Designing an antibody against a Bradyrhizobium DUF3658 protein

This site on the DUF3658 domain-containing protein from Bradyrhizobium mixes aliphatic side chains with acidic and basic ones, on helices and their neighbouring loops. An antibody Fv has to cover the nonpolar surface while leaving the charged groups either paired or in contact with water. The structures and the direction of each binding change are computed, and none is confirmed by measurement.

Target sequence: MLSILDGIMFPMHSLLTVGGKMSPELVDQTILASCKPQFLKVIRIIGDVDRVMNGTKVDFIADRIKALVKAGRLEAAGNLNRWEASEIRLTGK

Starting antibody: VH: QVQLKQSGPGLVAPSQSLSITCTVSGFSFRLHDFSWVRQPPGKGLEWLGVIKVDGSTSYNSALKSRLTISKDNSKSQVFLKMNSLQSEDTARYYCASFNVTRLFVSYWGQGTSVTVSA VL: DVLMTQSPLSLPVSLGDQASISCRSSQSLLDDDGNNLLEWYLQKPGQSPKLLIYKGSNRASGVPNRFSGSGSGTDFTLKISRVEAEDLGVYYCFQMRYGPYTFGGGTKLEIK

Backbone model:
Amino acid sequence: MLSILDGIMFPMHSLLTVGGKMSPELVDQTILASCKPQFLKVIRIIGDVDRVMNGTKVDFIADRIKALVKAGRLEAAGNLNRWEASEIRLTGK
Amino acid sequence: QVQLKQSGPGLVAPSQSLSITCTVSGFSFRLHDFSWVRQPPGKGLEWLGVIKVDGSTSYNSALKSRLTISKDNSKSQVFLKMNSLQSEDTARYYCASFNVTRLFVSYWGQGTSVTVSA
Amino acid sequence: DVLMTQSPLSLPVSLGDQASISCRSSQSLLDDDGNNLLEWYLQKPGQSPKLLIYKGSNRASGVPNRFSGSGSGTDFTLKISRVEAEDLGVYYCFQMRYGPYTFGGGTKLEIK
Repeated sequence: MLSILDGIMFPMHSLLTVGGKMSPELVDQTILASCKPQFLKVIRIIGDVDRVMNGTKVDFIADRIKALVKAGRLEAAGNLNRWEASEIRLTGK
Repeated sequence: QVQLKQSGPGLVAPSQSLSITCTVSGFSFRLHDFSWVRQPPGKGLEWLGVIKVDGSTSYNSALKSRLTISKDNSKSQVFLKMNSLQSEDTARYYCASFNVTRLFVSYWGQGTSVTVSA
Repeated sequence: DVLMTQSPLSLPVSLGDQASISCRSSQSLLDDDGNNLLEWYLQKPGQSPKLLIYKGSNRASGVPNRFSGSGSGTDFTLKISRVEAEDLGVYYCFQMRYGPYTFGGGTKLEIK
């Protein structure tokens, strides 16, 4: 079973995720699709991903945001350990 | 399923402090603001204050000096502390959640009945 | 603070009647995105308040379609097309546009 959302493909087994975890790659793609060149609140991005990707844990989404910032795909304003008060944007404007 | 379970004392002596704990399960605690609301017997609902996702707080103007709302994200708990209780503070106290991504109050606790004996 | 004025205070009805409850705010509740940050609650005796309407006009999950919310800005109305016994209780409007958040004074829907 394959699901497509905004050009993001969910593998057939994504609904049967190991231990209830979503694929990091699918979560990352969803995060990036929700971000823009301007700073947006992290809580908005997590909420968007939480709404789209049914049952993904908030802490997992936050960890993937940190990974994307570390990888240079996103820029952060504020401390991502306190993501409730932080903002992010796409890198390379 | 979603629950906001409240615990705390039901009887308080005048001039003492009230502490109520709201323990949350069944939803993403960190995506919610939490309000405290009270209702004196036979009267309407009165909003007491909110603790927001980022930890900031806002309080009812008339009660601000006596109220403290705090939370512990790791335990999924929200706390109400109210000082210097008087008989007028006799009421049922509720915690309620507000989903910040959907902009409405989603869930209410069962309420904690608090009596301030004269 | 935003003052929320409900009318009437008490609304006696017969079962099957149409009911209409008014709520007025001292400031506009319309946000920059066009959302009215106004909720309607029903509280039955001995129960916690239950959300009926959010954002002025959206029915919460499980709320029968005989309930409808309308209005914008400062004037809001809750209508019940055919009152049933389970609808009896006290109705509150609640604004979340401006802190401190505020409730209306309540409208008791009761059998005449």

Antibody residues carry H: or L: for the heavy or light chain and are numbered sequentially along each; target residues have no prefix. At the start, H:R30 in CDR-H1 forms salt bridges with D59 and E84 and rests against W83, while H:L31 lies among I43, D50 and V58. In CDR-H2, H:V53 touches I43 and E84, and H:D54 touches E84. In CDR-H3, H:V100 meets I43 and H:T101 covers G47. Each design is made from the best so far, called the incumbent, and its edits are kept only if it improves on it.

With H:S28D, H:D54G and H:V100I introduced, predicted affinity falls. No reliable binding geometry emerges, so only the old contacts can guide interpretation. H:S28 grazes D50 and V58, and an aspartate there may repel D50. The other edits remove the side chain against E84 and enlarge the one against I43, so the cause is not isolated.

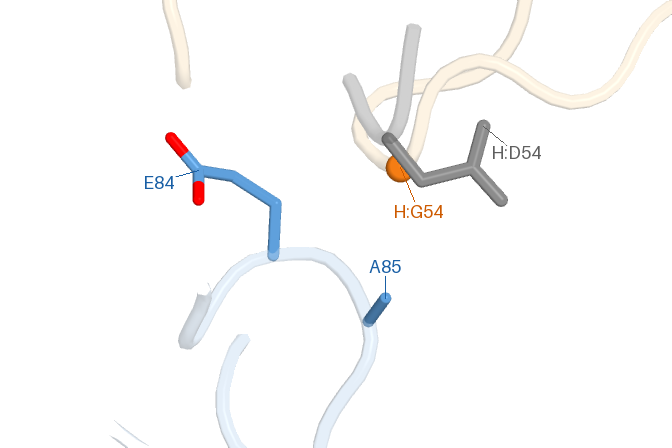
H:D54G near E84 and A85, with the old side chain gray, the new residue orange and target residues blue. Only one of the repeated predictions is pictured each time, with dashes for its possible hydrogen bonds; the text goes by what most predictions agree on, which may be fewer bonds.

Under H:L31P, H:V53T and H:D54Y, modelled affinity goes down, and the antibody cannot be placed with confidence. Proline shortens the side chain that reaches I43, D50 and V58, threonine brings a hydroxyl toward nonpolar I43, and tyrosine adds bulk beside E84. Any of these could be responsible.

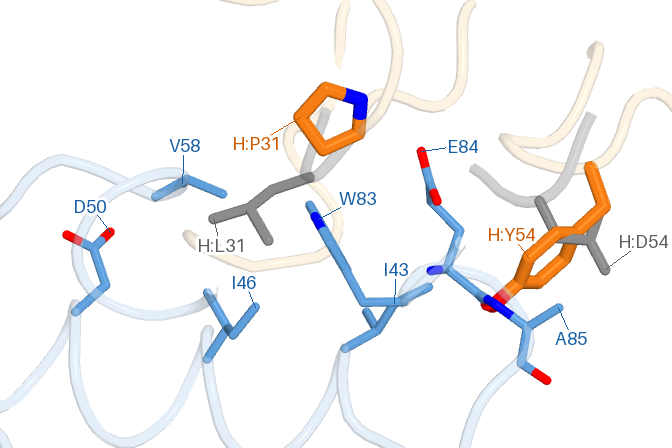
H:D54Y and H:L31P, shown with I43, I46, D50, V58, W83 and E84.

Incorporating H:R30Q, L:D32E, L:N36S and L:M96N is expected to leave affinity about the same. Glutamine trades the arginine's salt bridges and W83 contact for a hydrogen bond to D59 and packing against V58. Elsewhere, H:S28 gains a hydrogen bond to D50, while H:R102 comes near the similarly charged R51. The light-chain positions make no lasting target contact before or after. Gains and losses may cancel, and the starting antibody remains the incumbent.

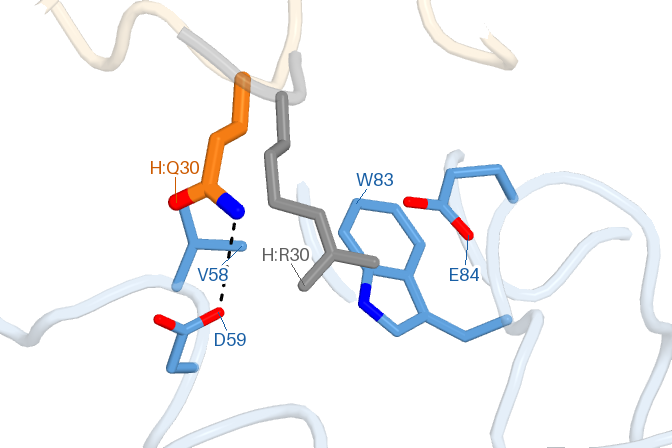
H:R30Q beside V58, D59, W83 and E84.

The prediction for H:L31G, H:V53F, H:D54Y and H:T101N is impaired binding. Glycine deletes the leucine's packing, two aromatic rings arrive side by side near E84, and an amide replaces the threonine over G47. The resulting complex is too uncertain to show which matters most.

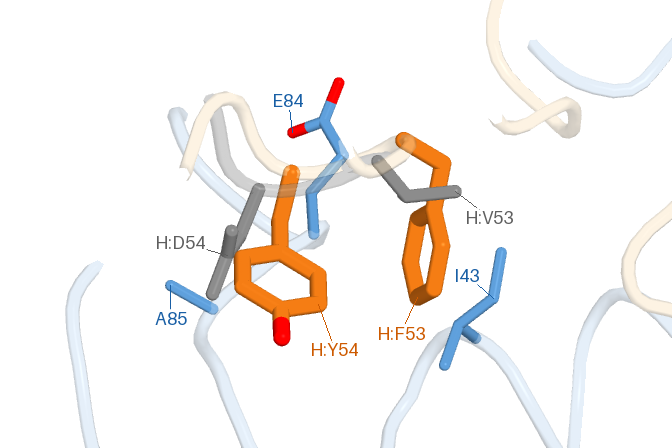
H:V53F and H:D54Y laid onto the incumbent's pose, near I43, E84 and A85.

For computed binding, the combination of H:R30P, H:H32F, H:D54N and H:S106D is harmful. Proline offers D59 neither a charge nor a hydrogen-bond donor, and asparagine alters the contact with E84. H:H32 and H:S106 have no steady hold on the target but could support loop shape. Without a trustworthy structure, these remain possibilities.

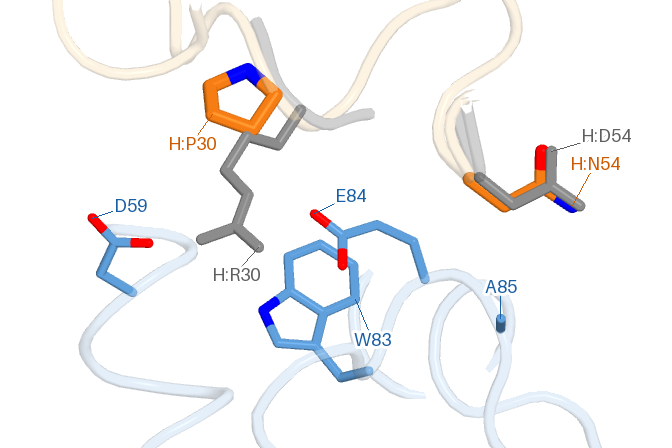
H:R30P and H:D54N superimposed on the incumbent's pose, with D59, W83 and E84.

With H:T101H alone, predicted affinity drops and the binding mode becomes uncertain. The threonine lies against G47, where the lack of a side chain lets CDR-H3 approach the helix closely. An imidazole ring is probably too large for that spot.

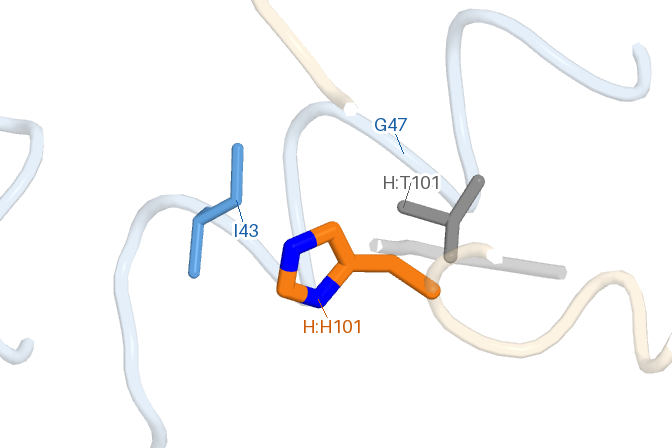
H:T101H next to I43 and G47.

Under H:R30Q, H:L31A, H:D54Q and H:T101N, expected affinity goes down, with no dependable pose. Since H:R30Q appears in an earlier neutral design, suspicion leans toward the other edits. Alanine cannot fill the leucine's space among I43, D50 and V58, though the new amides near E84 and G47 may also contribute.

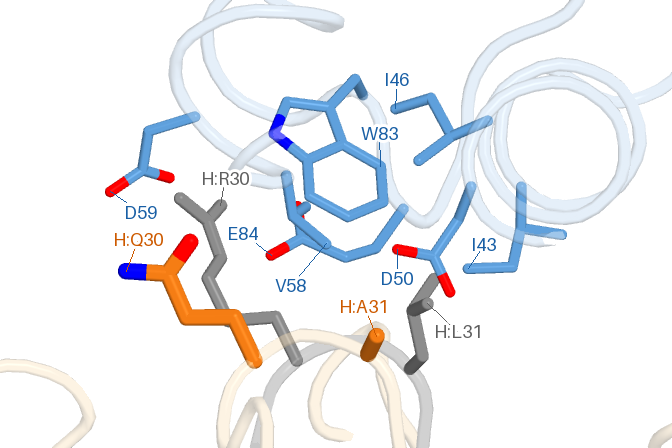
H:L31A and H:R30Q laid onto the incumbent's pose, among I43, D50, V58, D59, W83 and E84.

Incorporating H:V53F is predicted to boost affinity, and this design becomes the incumbent. Phenylalanine keeps valine's partners, I43 and E84, and plausibly covers more of their surface. The H:S28 hydrogen bond to D50 and the approach of H:R102 to R51 also appear. The same edit belongs to an earlier losing design, which shows how companions can hide a useful change.

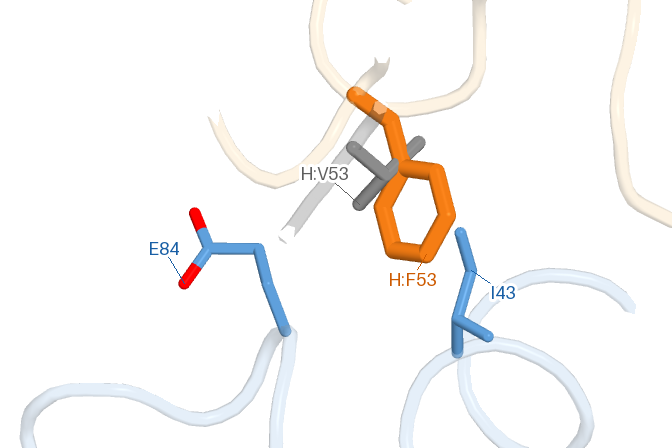
H:V53F against I43 and E84.

For H:R102Y, the prediction is essentially unaltered binding, so the edit is not kept. Tyrosine packs against R51 and removes a close pairing of positive charges. That looks attractive, but the result suggests the pairing costs little, perhaps because water and nearby acids soften it.

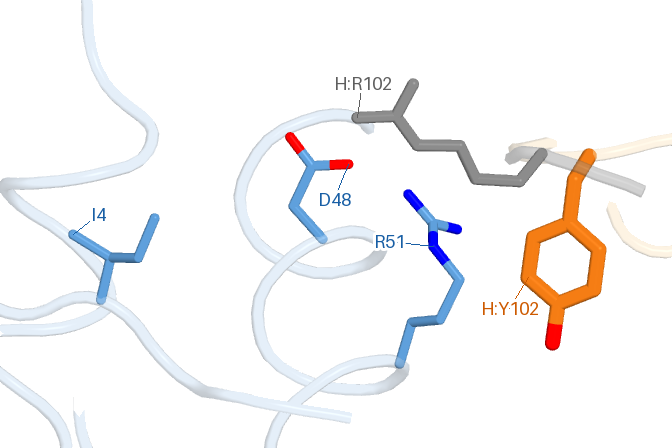
H:R102Y with I4, D48 and R51.

For modelled binding, H:D33L, H:F53V and H:R102G together are very harmful, and no credible complex results. Returning to valine undoes the earlier gain at I43 and E84. In addition, glycine may loosen CDR-H3, and H:D33, which has no steady target contact, may have a structural role.

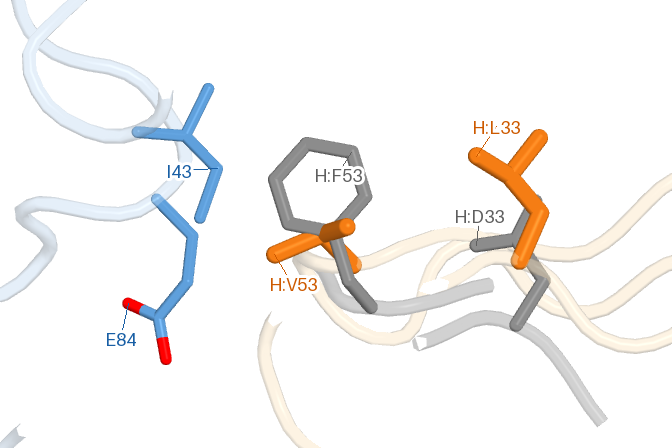
H:F53V and H:D33L, shown with I43 and E84.

With H:L31W introduced, predicted affinity falls sharply. In the incumbent, leucine nestles among I43, I46, D50 and V58; with tryptophan, the antibody has no well-defined position. The likely reading is that this recess has limited room, so the aromatic enlargement that helps at H:53 does not transfer here.

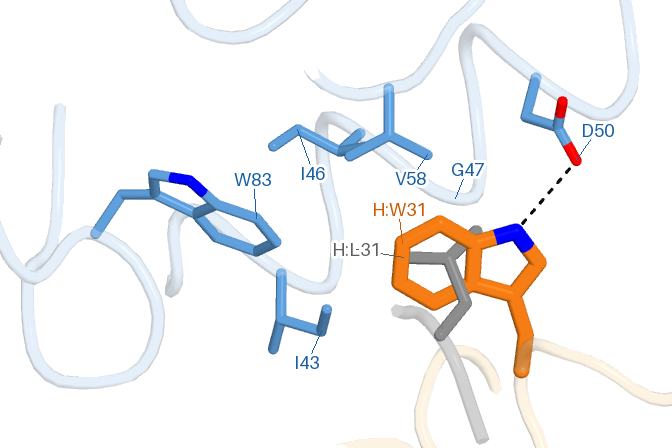
H:L31W among I43, I46, G47, D50, V58 and W83.

Under H:S28G, H:D54K, H:T101I and H:R102T, computed affinity goes down steeply. Glycine removes the hydroxyl that bonds to D50, and lysine replaces an aspartate that touches E84 and has a backbone hydrogen bond with R82. Isoleucine adds bulk against I43 and G47, while threonine shortens the residue near R51. The new contacts are unresolved, so the loss cannot be apportioned.

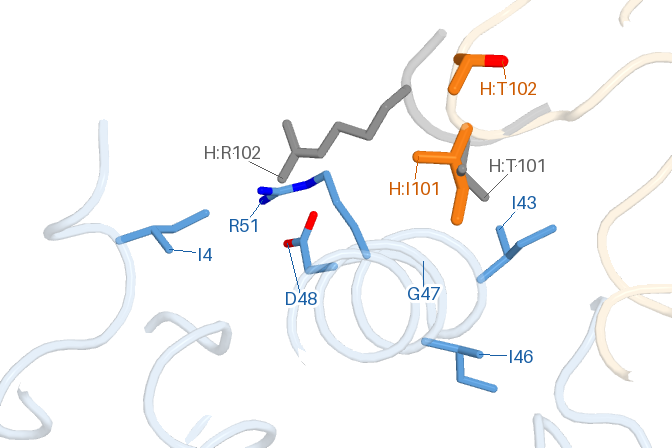
H:T101I and H:R102T superimposed on the incumbent's pose, near I43, I46, G47, D48 and R51.

Incorporating H:R30T, H:D54P and H:R102K is expected to reduce affinity greatly, and it leaves the pose in doubt. Threonine is probably too short to reach D59 as arginine does, and proline may distort the backbone that bonds with R82. Lysine preserves the charge near R51, but it is not tested separately.

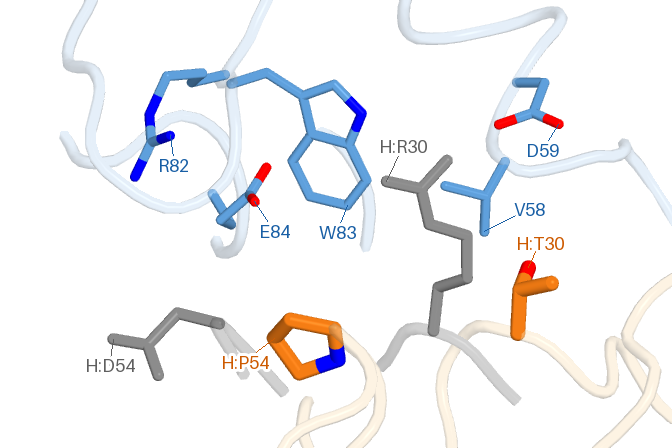
H:R30T and H:D54P with V58, D59, R82, W83 and E84.

The calculation for H:D54H gives impaired binding. Histidine still touches E84, but the backbone hydrogen bond with R82 is gone. Although removing an acid beside E84 might seem helpful, aspartate may hold this turn in a shape that suits the target.

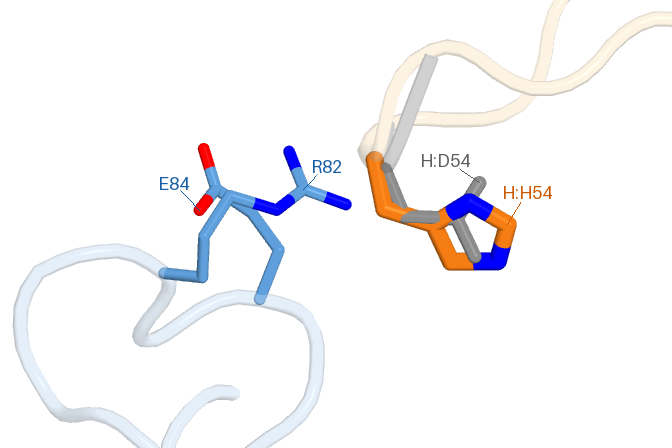
H:D54H beside R82 and E84.

For predicted binding, H:R30Q on its own is beneficial, and it joins H:V53F in the incumbent. The salt bridges to D59 and E84 and the W83 contact give way to a hydrogen bond with D59, while packing against V58 persists. Exposed salt bridges often barely repay the cost of shedding water and fixing a long side chain, which may favor glutamine. Its earlier neutral showing comes with H:V53 and three light-chain edits, so the benefit may depend on context.

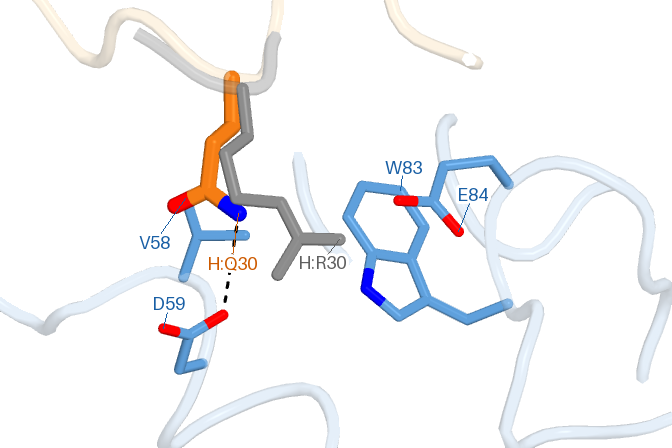
H:R30Q, shown with V58, D59, W83 and E84.

With H:S28N, L:D32E, L:D33K and L:Y98H introduced, modelled affinity rises, and all four are carried forward. Asparagine keeps the hydrogen bond to D50, adds one to the backbone of T56 and rests against V58. This is the most visible explanation, as the light-chain residues make no persistent target contact, but their share cannot be separated.

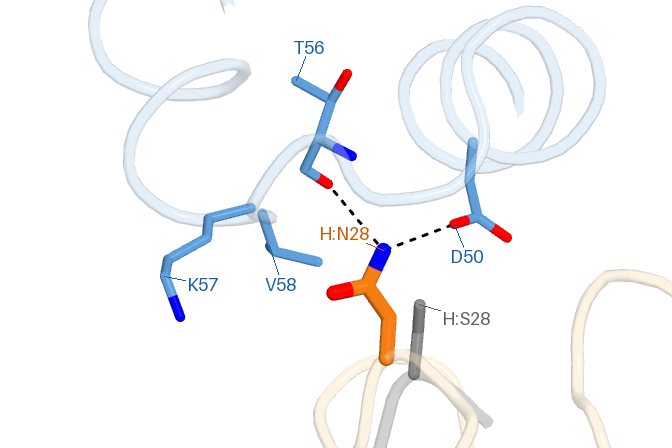
H:S28N near D50, T56, K57 and V58.

Under H:F98K, L:N35D and L:R97Y, predicted affinity goes up, making this design the incumbent. None of these positions, in CDR-H3, CDR-L1 and CDR-L3 respectively, steadily touches the target before or after, and H:T101 loses its contact with G47. The contacts do not explain the gain.

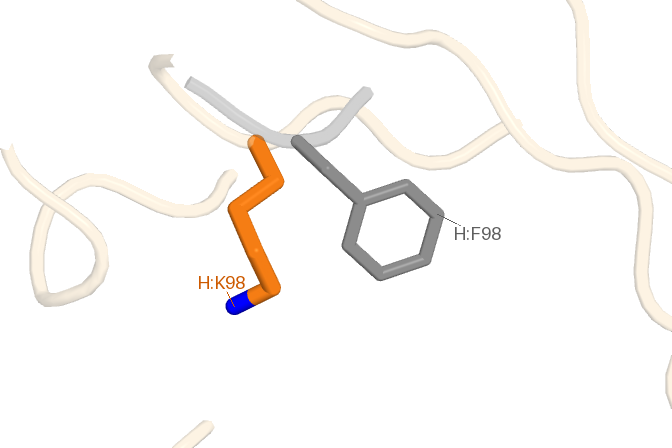
H:F98K, with no target residue close enough to be drawn.

That design is the best overall, with a confidently modelled interface and predicted binding far better than at the start. It carries H:S28N, H:R30Q, H:V53F, H:F98K, L:D32E, L:D33K, L:N35D, L:R97Y and L:Y98H.

Final antibody: VH: QVQLKQSGPGLVAPSQSLSITCTVSGFNFQLHDFSWVRQPPGKGLEWLGVIKFDGSTSYNSALKSRLTISKDNSKSQVFLKMNSLQSEDTARYYCASKNVTRLFVSYWGQGTSVTVSA VL: DVLMTQSPLSLPVSLGDQASISCRSSQSLLDEKGDNLLEWYLQKPGQSPKLLIYKGSNRASGVPNRFSGSGSGTDFTLKISRVEAEDLGVYYCFQMYHGPYTFGGGTKLEIK

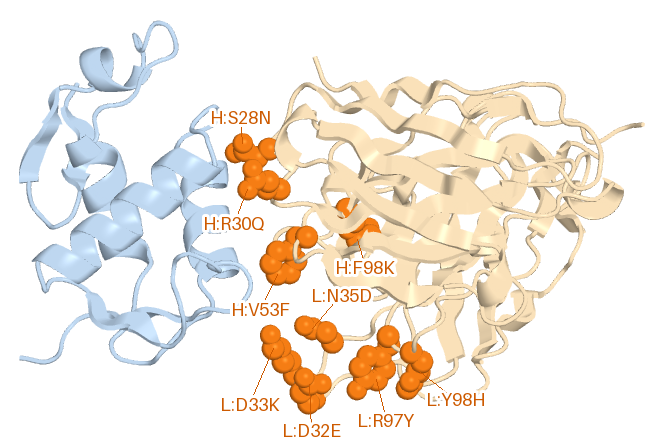
The whole final complex, with the target pale blue, the antibody pale orange and side chains that differ from the start as orange spheres.

The predictions favor a heavy-chain interface built around I43 and V58, with nonpolar side chains matched to the available room: leucine at H:31 against I46, D50 and V58, phenylalanine at H:53 against I43, W83 and E84, and compact H:V100 and H:T101 on I43. Near the acids, they favor neutral amides at H:28 and H:30. H:N28 bonds to D50 and the T56 backbone, and H:Q30 lies against V58, although its D59 bond is absent from the final model. Aspartate is preferred to histidine at H:54. H:R102 ends up salt-bridged to D50 and packed against R51, though tyrosine does about as well in an earlier background.

The clearest things to avoid are tryptophan at H:31 and histidine at H:101. Designs that shrink H:L31 or put glycine or proline into the contacting loops also fare worse in the predictions, though always alongside other edits. Charge alone is a poor guide here, since removing a like-charge neighbour need not help and giving up salt bridges need not hurt.